# Shaping an antibody Fv against SdhE

A phenylalanine, one of a side-by-side pair on a helix, is the landmark of this site on the FAD assembly factor SdhE from Pseudomonadota. The mostly helical surface around it mixes hydrophobic, polar and charged side chains.

Target sequence: MTHDDRVKKLRFRAWRRGFRELDLLMGAFADQHLARLDDQGLDAFEALLGENDQDVYAWIIGQSEPPAPFRTEVFDLIRSFRFFARNALGEQGG

Starting Fv: VH: EVQLVESGGGLVKPGGSLKLSCAASGFTFSNYSMSWVRQTPEKRLELVAHIDKKGSKTYYPDTVKGRFTISRDNAKNTLYLQMSSLKSEDTAMYYCTRILHVNLASGYWGQGTTLTVSS VL: DIVMTQSHKFMSTSVGDRVSITCKASQDVSIYLAWYQQRPGQSPKLLIYSLIARHTGVPDRFTGSGSGTDFTFTISSVQAEDLAVYYCQQNDSYLWTFGGGTKLEIK

Modelled complex:
């Protein structure tokens, strides 16, 4: 499977988790940033897609800490993406 | 722990050639893209070359394109920079760097090796 | 090329002060902004990547913020060991570029 094909598959999965807020976040992240990840980065993203939606969302918004296997550069990038998107909109104070 | 050790620097006349090496240890070398970054006497940091984890894609700024070649030997855990047609403006400290999985930041830096190009 | 500008080449401060270093990109680089510290006689060290993420072992007094062109690196309570030059880097491109550096001097 090529890197491009893998990215397309992961983008599709990111939009279709069935949790609205997380789908919008992870899907938009995947559309904008997933292609820049190397294969190890894609592995970490795929691992997040395999986790419970409410747990992943709680980790991203800071309600709880991710377990050690999910404390990855990709997880940090997703949080930076969320931070940037909220600041770019500017209206809700974060 | 992660170690990057550069070698091969020295004094070279303009037009000369030199090959730098970077010995990597403490991590799975083949899992990471790598780069060379130089620091000029004026303390500016400049990308010199970047190579993907397989060694199949390379990137060079126009200032060195055609004169410098980055390569890697994943069996020997070694990164290389072949430099030719050297100019005085190539005088710098040359750093080997390991790139993050998520972007093109240099997560780890060696101690550097000095190239001086002078008549 | 994306030009990264650090308008202050030098800044002077005291232990315990809050200090902010700025960096401006010539075009939008999204979240692909990093900050490096170089202490005297040492190699650069990654502190902040992806706009706000602290690299392994970096104390929480170091923070990053900003938008796609205007970025700020803040030390909340300066320590003596923070005497260094600080560089920003955009890595939105495979031909990434650095700012000119800001030297923090400690009184």
């Amino acid at each position: 499977m090529t890197h491009d094909d893998r990215v397309k598959k992961l983008r599709f999965r990111a939009w279709r988790r069935g949790f609205r807020e997380l789908d919008l976040l992870m899907g938009a992240f995947a559309d904008q940033h997933l292609a820049r990840l190397d294969d190890q980065g894609l592995d970490a993203f795929e691992a997040l897609l395999g986790e419970n939606d409410q747990d992943v969302y709680a980790w991203i918004i800071g309600q709880s800490e991710p377990p050690a296997p999910f404390r990855t550069e990709v997880f940090d990038l997703i949080r930076s993406f969320r931070f940037f998107a909220r600041n770019a909109l500017g209206e809700q104070g974060g | 722990e992660v170690q990057l050790v550069e070698s091969g620097g020295g004094l070279v006349k303009p037009g000369g050639s030199l090959k730098l090496s970077c010995a990597a240890s403490g991590f799975t070398f083949s899992n990471y893209s790598m780069s060379w970054v130089r620091q000029t006497p004026e303390k500016r940091l400049e990308l010199v070359a970047h190579i993907d984890k397989k060694g199949s894609k390379t990137y060079y700024p126009d200032t060195v394109k055609g004169r410098f070649t980055i390569s890697r030997d994943n069996a020997k855990n070694t990164l290389y920079l072949q430099m030719s047609s050297l100019k005085s403006e190539d005088t710098a400290m040359y750093y080997c760097t390991r790139i993050l999985h998520v972007n093109l930041a240099s997560g780890y830096w060696g101690q550097g090796t000095t190239l001086t190009v002078s008549s | 090329d994306i030009v990264m500008t650090q308008s202050h080449k030098f800044m002077s401060t005291s232990v315990g002060d809050r200090v902010s270093i700025t960096c401006k990109a010539s075009q939008d680089v999204s979240i692909y902004l990093a900050w490096y510290q170089q202490r005297p006689g040492q190699s650069p060290k990654l502190l902040i990547y992806s706009l706000i993420a602290r690299h392994t072992g970096v104390p929480d007094r170091f923070t990053g913020s900003g938008s796609g062109t205007d970025f700020t690196f803040t030390i909340s309570s300066v320590q003596a060991e923070d005497l260094a030059v600080y560089y920003c880097q955009q890595n939105d491109s495979y031909l990434w570029t650095f700012g000119g550096g800001t030297k923090l001097e400690i009184k």

Binder residues are marked HC (heavy chain) or LC (light chain), and unmarked residues belong to SdhE. Numbering is sequential along each chain and follows no antibody scheme. All structures here are computed, and every outcome is a prediction drawn from a modeled interface, with nothing measured.

Each round applies its changes to the template, meaning the best design so far. The starting Fv is the first template.

## 1. HC L100I/LC Y32G

HC L100, in CDR-H3, rests against E73. LC Y32, in CDR-L1, hydrogen-bonds to H33 and lies against H33 and R36. The pair of changes ranks worse, and the template stays. The variant cannot be placed reliably on SdhE. Losing the aromatic ring or adding a branch near the CDR-H3 backbone could each be responsible.

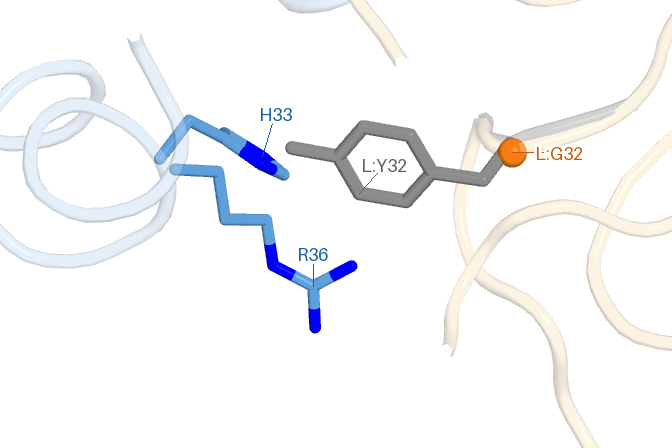
LC Y32G laid onto the template's pose, with the old side chain in gray, the new residue in orange and target H33 and R36 in blue. Dashes in these pictures mark polar contacts in a single prediction; the text counts only contacts that most of the models share.

## 2. HC H101N/LC D92N

HC H101 touches D38 and Q40 and hydrogen-bonds to D38 and E73, while LC D92, in CDR-L3, forms a salt bridge with R36. The ranking hardly moves, so neither change is kept. HC N101 retains only the backbone bond to E73, and LC N92 holds R36 through hydrogen bonds. LC Y32 also gains a bond to R36, which may help offset the losses.

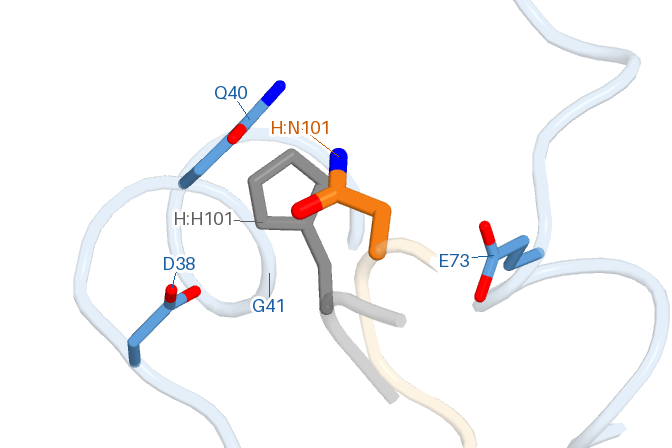
HC H101N with target D38, Q40, G41 and E73.

## 3. LC Y32T/D92L

Both original residues engage R36, LC Y32 by packing and LC D92 by charge and a backbone hydrogen bond. The tyrosine also bonds to H33. This variant comes out level with the template, which is retained. LC T32 still lies against R36, LC L92 only grazes it, and LC Y49 picks up L77. Neither the ring nor the salt bridge appears essential in this combination.

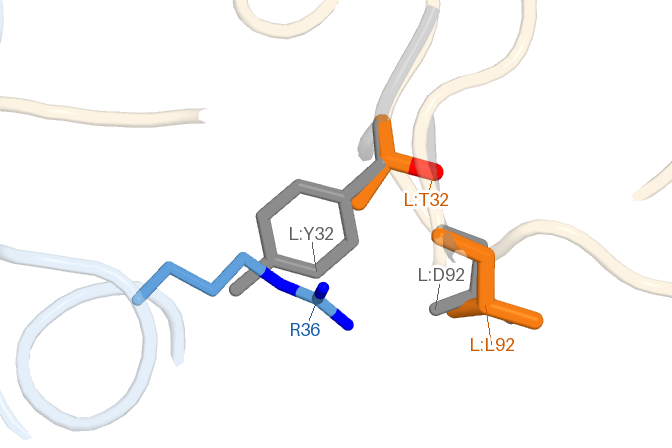
LC Y32T/D92L beside target R36, with the old binder laid onto the new pose.

## 4. LC I52Y/A53P

In CDR-L2, LC I52 sits against S80 and F83, and LC A53 against D76. There is no clear predicted gain or loss, and the template stands. LC Y52 reaches F84 instead, LC P53 meets L77 and S80, and LC L51 loses F84. The loop seems to trade one packing arrangement for a comparable one.

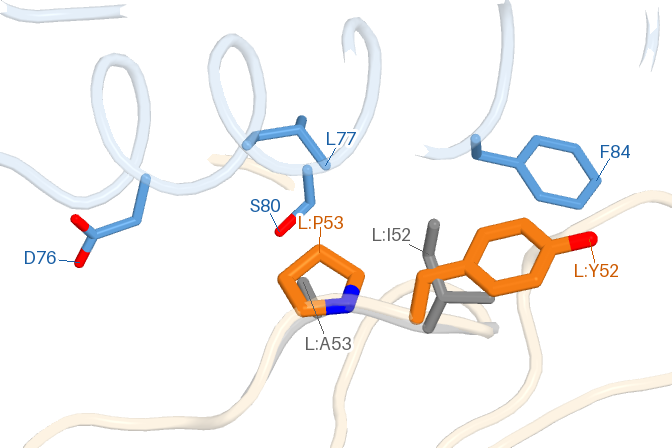
LC I52Y/A53P with target D76, L77, S80 and F84, the old binder laid onto the new pose.

## 5. HC I99S/H101R

HC I99 has no lasting contact with SdhE, whereas HC H101 reaches D38, Q40 and E73. Together the changes bring a predicted gain, and both enter the template.

HC R101 gives up the histidine's D38 contacts, hydrogen-bonds to Q40 and keeps the backbone bond to E73. HC N103 gains a backbone bond to E73, and LC S65 meets F83, although HC N31 loses its hold on Q40. A long, positive hydrogen-bond donor plausibly suits this acidic region, but the serine may also contribute by reshaping the loop.

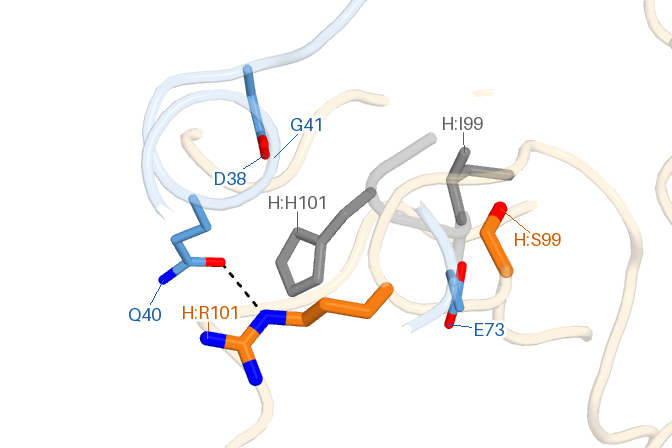
HC I99S/H101R with target D38, Q40, G41 and E73.

## 6. LC L51V

LC L51 lies across the phenylalanine pair, F83 and F84. Shortening it to valine ranks worse, and the leucine stays. LC V51 makes no stable contact, and although LC S67 picks up F84, LC S65 loses F83. Valine is hydrophobic too, but it probably lacks the reach to meet the rings.

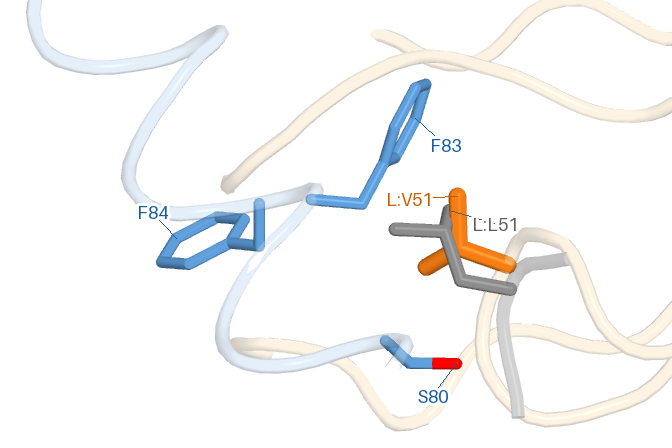
LC L51V with target S80, F83 and F84.

## 7. HC R101T/LC L51T

HC R101 bonds to Q40 and E73, and LC L51 covers F83 and F84. Threonine at both positions produces a large predicted loss and is dropped. HC T101 leaves Q40 and engages only E73, while LC T51 falls out of contact. Both side chains may be too short, though the loss cannot be divided between them.

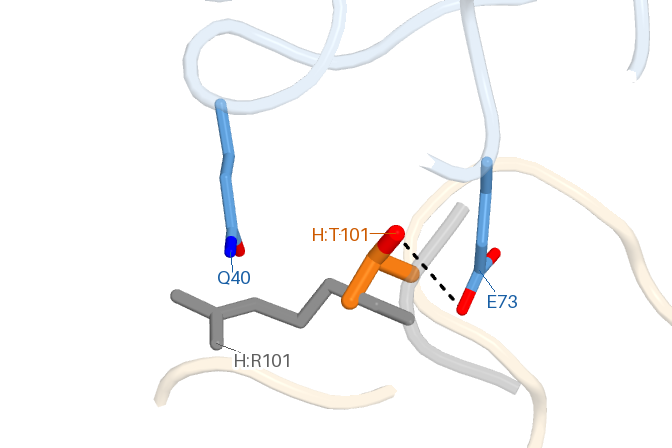
HC R101T with target Q40 and E73.

## 8. HC L100K/LC Y32F

In the present template HC L100 only brushes E73, while LC Y32 lies against H33 and R36 and hydrogen-bonds to H33. The variant ranks worse and is set aside.

HC K100 forms a salt bridge with E73, and LC F32 keeps the packing without the hydrogen bond. Backbone bonds from HC N103 to E73 and from LC D92 to R36 disappear. A new charge pair must pay for shedding water, and this one may not make up for the lost bonds.

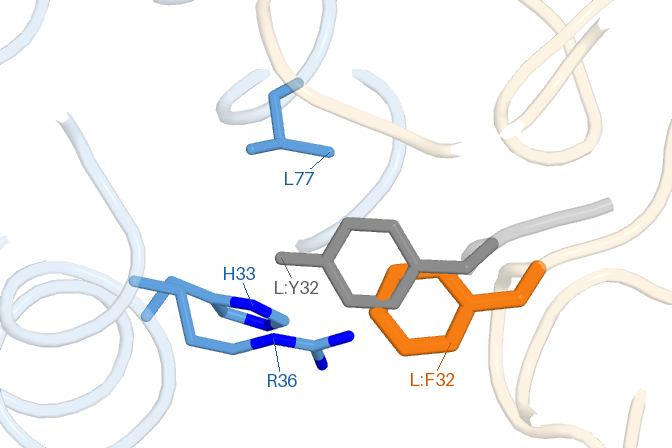
LC Y32F with target H33, R36 and L77.

## 9. LC Y49W/L51P

The framework residue LC Y49 rests on D76 and hydrogen-bonds to it, close to where LC L51 meets F83 and F84. A large predicted loss follows, leaving the template as it is. No dependable pose emerges. Tryptophan adds bulk and removes the hydroxyl, while proline constrains the backbone and lacks leucine's reach, so either could upset the fit.

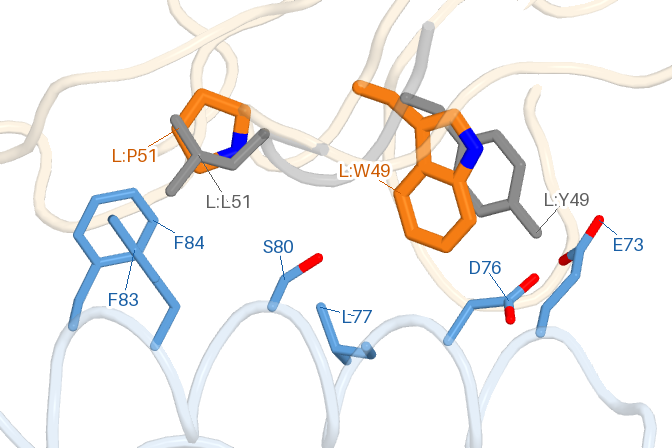
LC Y49W/L51P with target E73, D76, L77, S80, F83 and F84.

## 10. LC L51K

Here lysine alone replaces the leucine that touches F83 and F84. It ranks far worse and is discarded. The model settles on no convincing placement for this variant. The likely difficulty is a charged amine, which prefers water, occupying a position that faces a hydrophobic patch.

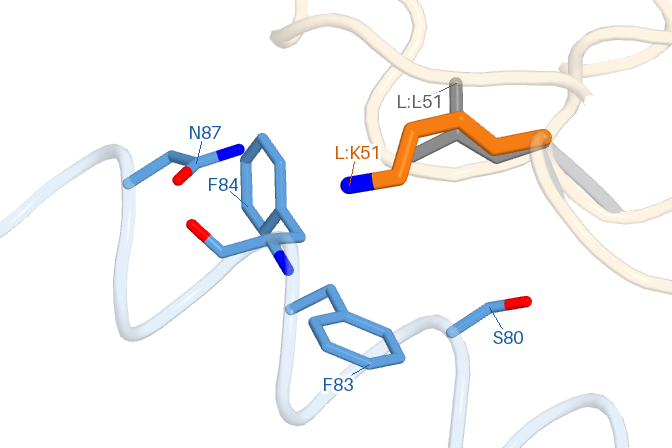
LC L51K with target S80, F83, F84 and N87.

## 11. HC N103T

HC N103, in CDR-H3, meets the target through a backbone hydrogen bond to E73. Threonine ranks better and is carried forward in the template. HC T103 now leans on L77, and neighboring HC V102 gains contact with it too. Threonine's methyl group probably suits this hydrophobic spot better than asparagine's amide does.

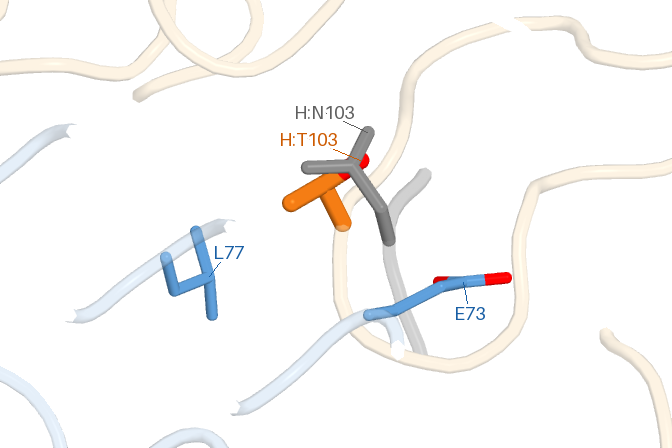
HC N103T with target E73 and L77.

## 12. HC N31S

HC N31, in CDR-H1, now makes only glancing contact with Q40. With serine the prediction is essentially unchanged, and the template keeps its asparagine. HC S31 has no persistent partner on SdhE, which suggests that the light touch on Q40 contributes little.

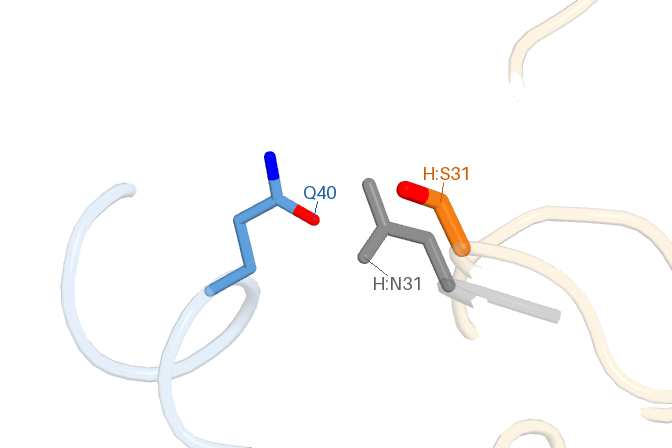
HC N31S with target Q40.

## 13. HC L100S

HC L100, which just skims E73, is exchanged for a small polar residue. The result is a predicted loss, so the leucine remains.

HC S100 hydrogen-bonds to E73 and new contacts appear elsewhere, but HC R101 and HC V102 lose their backbone bonds to E73. Leucine may matter mainly by supporting the loop shape that makes such bonds possible. That reading also fits rounds 1 and 8, where it is replaced alongside another residue.

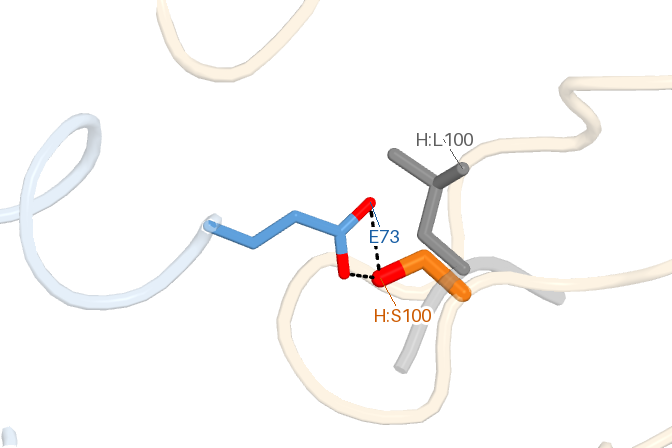
HC L100S with target E73.

## 14. LC I52F

LC I52 nestles against S80 and F83, and phenylalanine puts a larger, flat side chain in its place. This ranks far worse than the template and is not adopted. LC F52 touches the same residues, but LC L51 and LC S65 both lose F83. The ring may displace its neighbors. Tyrosine is tolerated here in round 4, perhaps because the accompanying proline lets the loop pack differently.

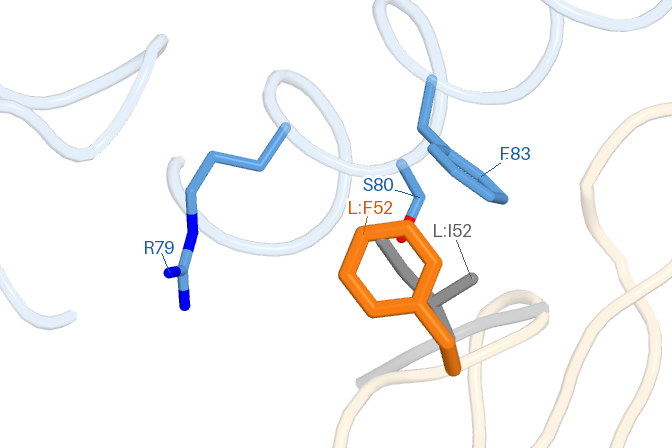
LC I52F with target R79, S80 and F83.

## 15. LC I31Y/I52D

LC I31, in CDR-L1, sits among H33, L77, S80 and F84, and LC I52 adjoins S80 and F83. The predicted loss is large, and both isoleucines stay. Without a trustworthy pose, the cause is uncertain. Tyrosine may overfill the first position, and aspartate may bring an unwelcome charge against F83.

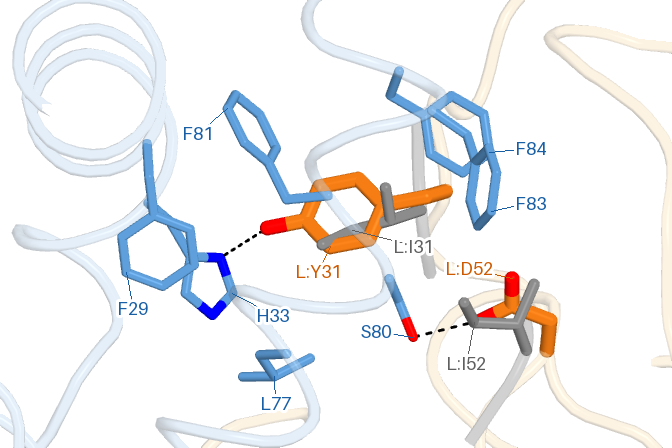
LC I31Y/I52D with target F29, H33, L77, S80, F81, F83 and F84.

## 16. LC L51Y

Tyrosine takes the place of LC L51 against F83 and F84. The design ranks worse, and the template is unchanged. LC Y51 contacts S80 and F84 and hydrogen-bonds to the F84 backbone, while LC S50 adds a bond to S80. However, neither LC Y51 nor LC S65 holds F83. The added polar bonds apparently do not replace packing across both rings.

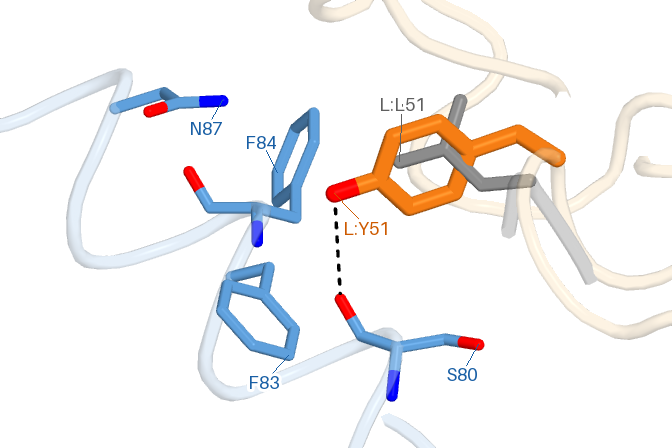
LC L51Y with target S80, F83, F84 and N87.

## 17. HC S56T/S106P

Neither HC S56, in CDR-H2, nor HC S106, in CDR-H3, has a steady partner on SdhE. Changing both yields a predicted gain, and the variant becomes the template.

The new residues also stay off the target. Elsewhere, backbone bonds form from HC T103 to E73 and from LC N91 to R36, and LC I31 reaches F81, while HC V102 loses L77. The effect looks indirect. Proline might steady CDR-H3, but neither change is tested alone.

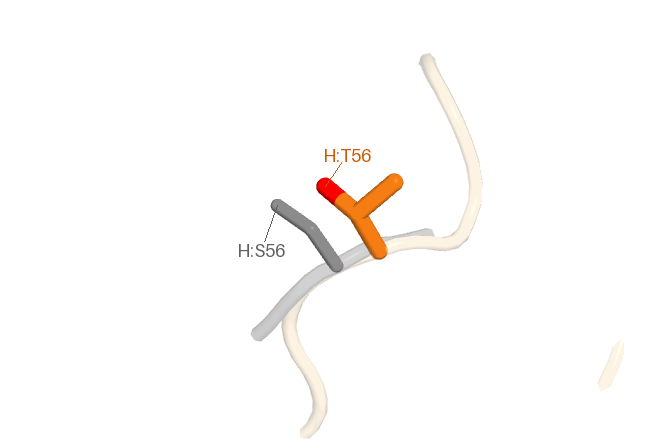
HC S56T, with no target residue close enough to be drawn.

## 18. LC S30Q/I52V

LC S30 lightly touches H33 and F84, and LC I52 presses on S80 and F83. The combination ranks far worse and is not kept. LC Q30 lies against H33, and LC V52 retains both of the isoleucine's partners, so the contacts do not explain the drop.

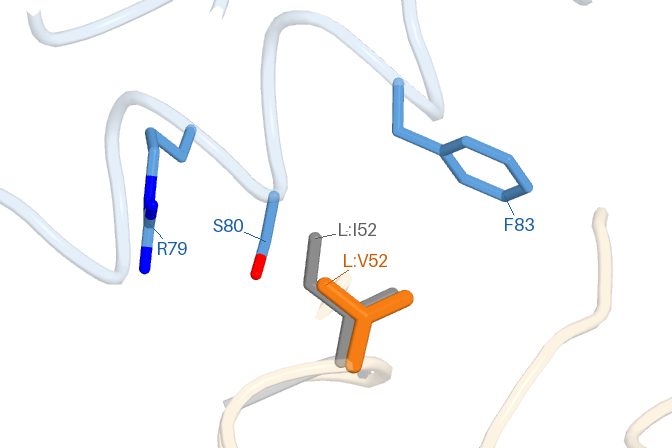
LC I52V with target R79, S80 and F83.

## The best design

The template from round 17 is the best overall and ranks far better than the starting Fv. It carries HC S56T/I99S/H101R/N103T/S106P with an unchanged LC, and its interface is predicted with confidence.

Final Fv: VH: EVQLVESGGGLVKPGGSLKLSCAASGFTFSNYSMSWVRQTPEKRLELVAHIDKKGTKTYYPDTVKGRFTISRDNAKNTLYLQMSSLKSEDTAMYYCTRSLRVTLAPGYWGQGTTLTVSS VL: DIVMTQSHKFMSTSVGDRVSITCKASQDVSIYLAWYQQRPGQSPKLLIYSLIARHTGVPDRFTGSGSGTDFTFTISSVQAEDLAVYYCQQNDSYLWTFGGGTKLEIK

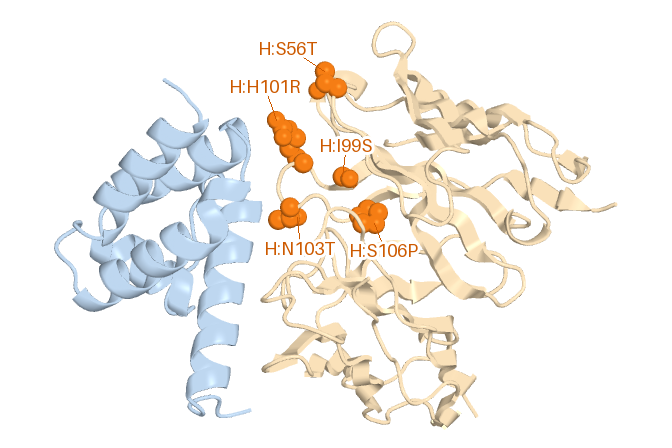
The whole final complex, with SdhE in pale blue, the binder in pale orange and the side chains that differ from the start as orange spheres.

## What SdhE wants from a binder

Over the hydrophobic surface of L77, F81, F83 and F84, the predictions favor medium-sized aliphatic side chains. The clearest case is leucine at LC 51, which spans F83 and F84 and outranks shorter, aromatic and charged replacements. Isoleucine is favored at LC 52, against S80 and F83. It also fits at LC 31, though that position is only tested in a paired change.

On the acidic side, the predictions favor a CDR-H3 that holds E73 through backbone hydrogen bonds at HC 101 to 103. Arginine at HC 101, introduced together with serine at HC 99, bonds to Q40 and in the final model joins HC K53 in pairing with D38. Threonine at HC 103 adds packing against L77, and leucine at HC 100 seems to support the loop. Residues off the interface can matter too, as HC S56T/S106P suggests.

Polar contacts complete the modeled interface: LC Y49 with D76, LC Y32 with H33, and LC D92 with R36. The last two can be replaced together at little predicted cost.

The predictions argue against charge at the phenylalanine pair, side chains too short to reach it, and bulk that costs neighbors their contact with F83. They also disfavor adding a hydrogen bond or salt bridge at the expense of existing packing or backbone bonds.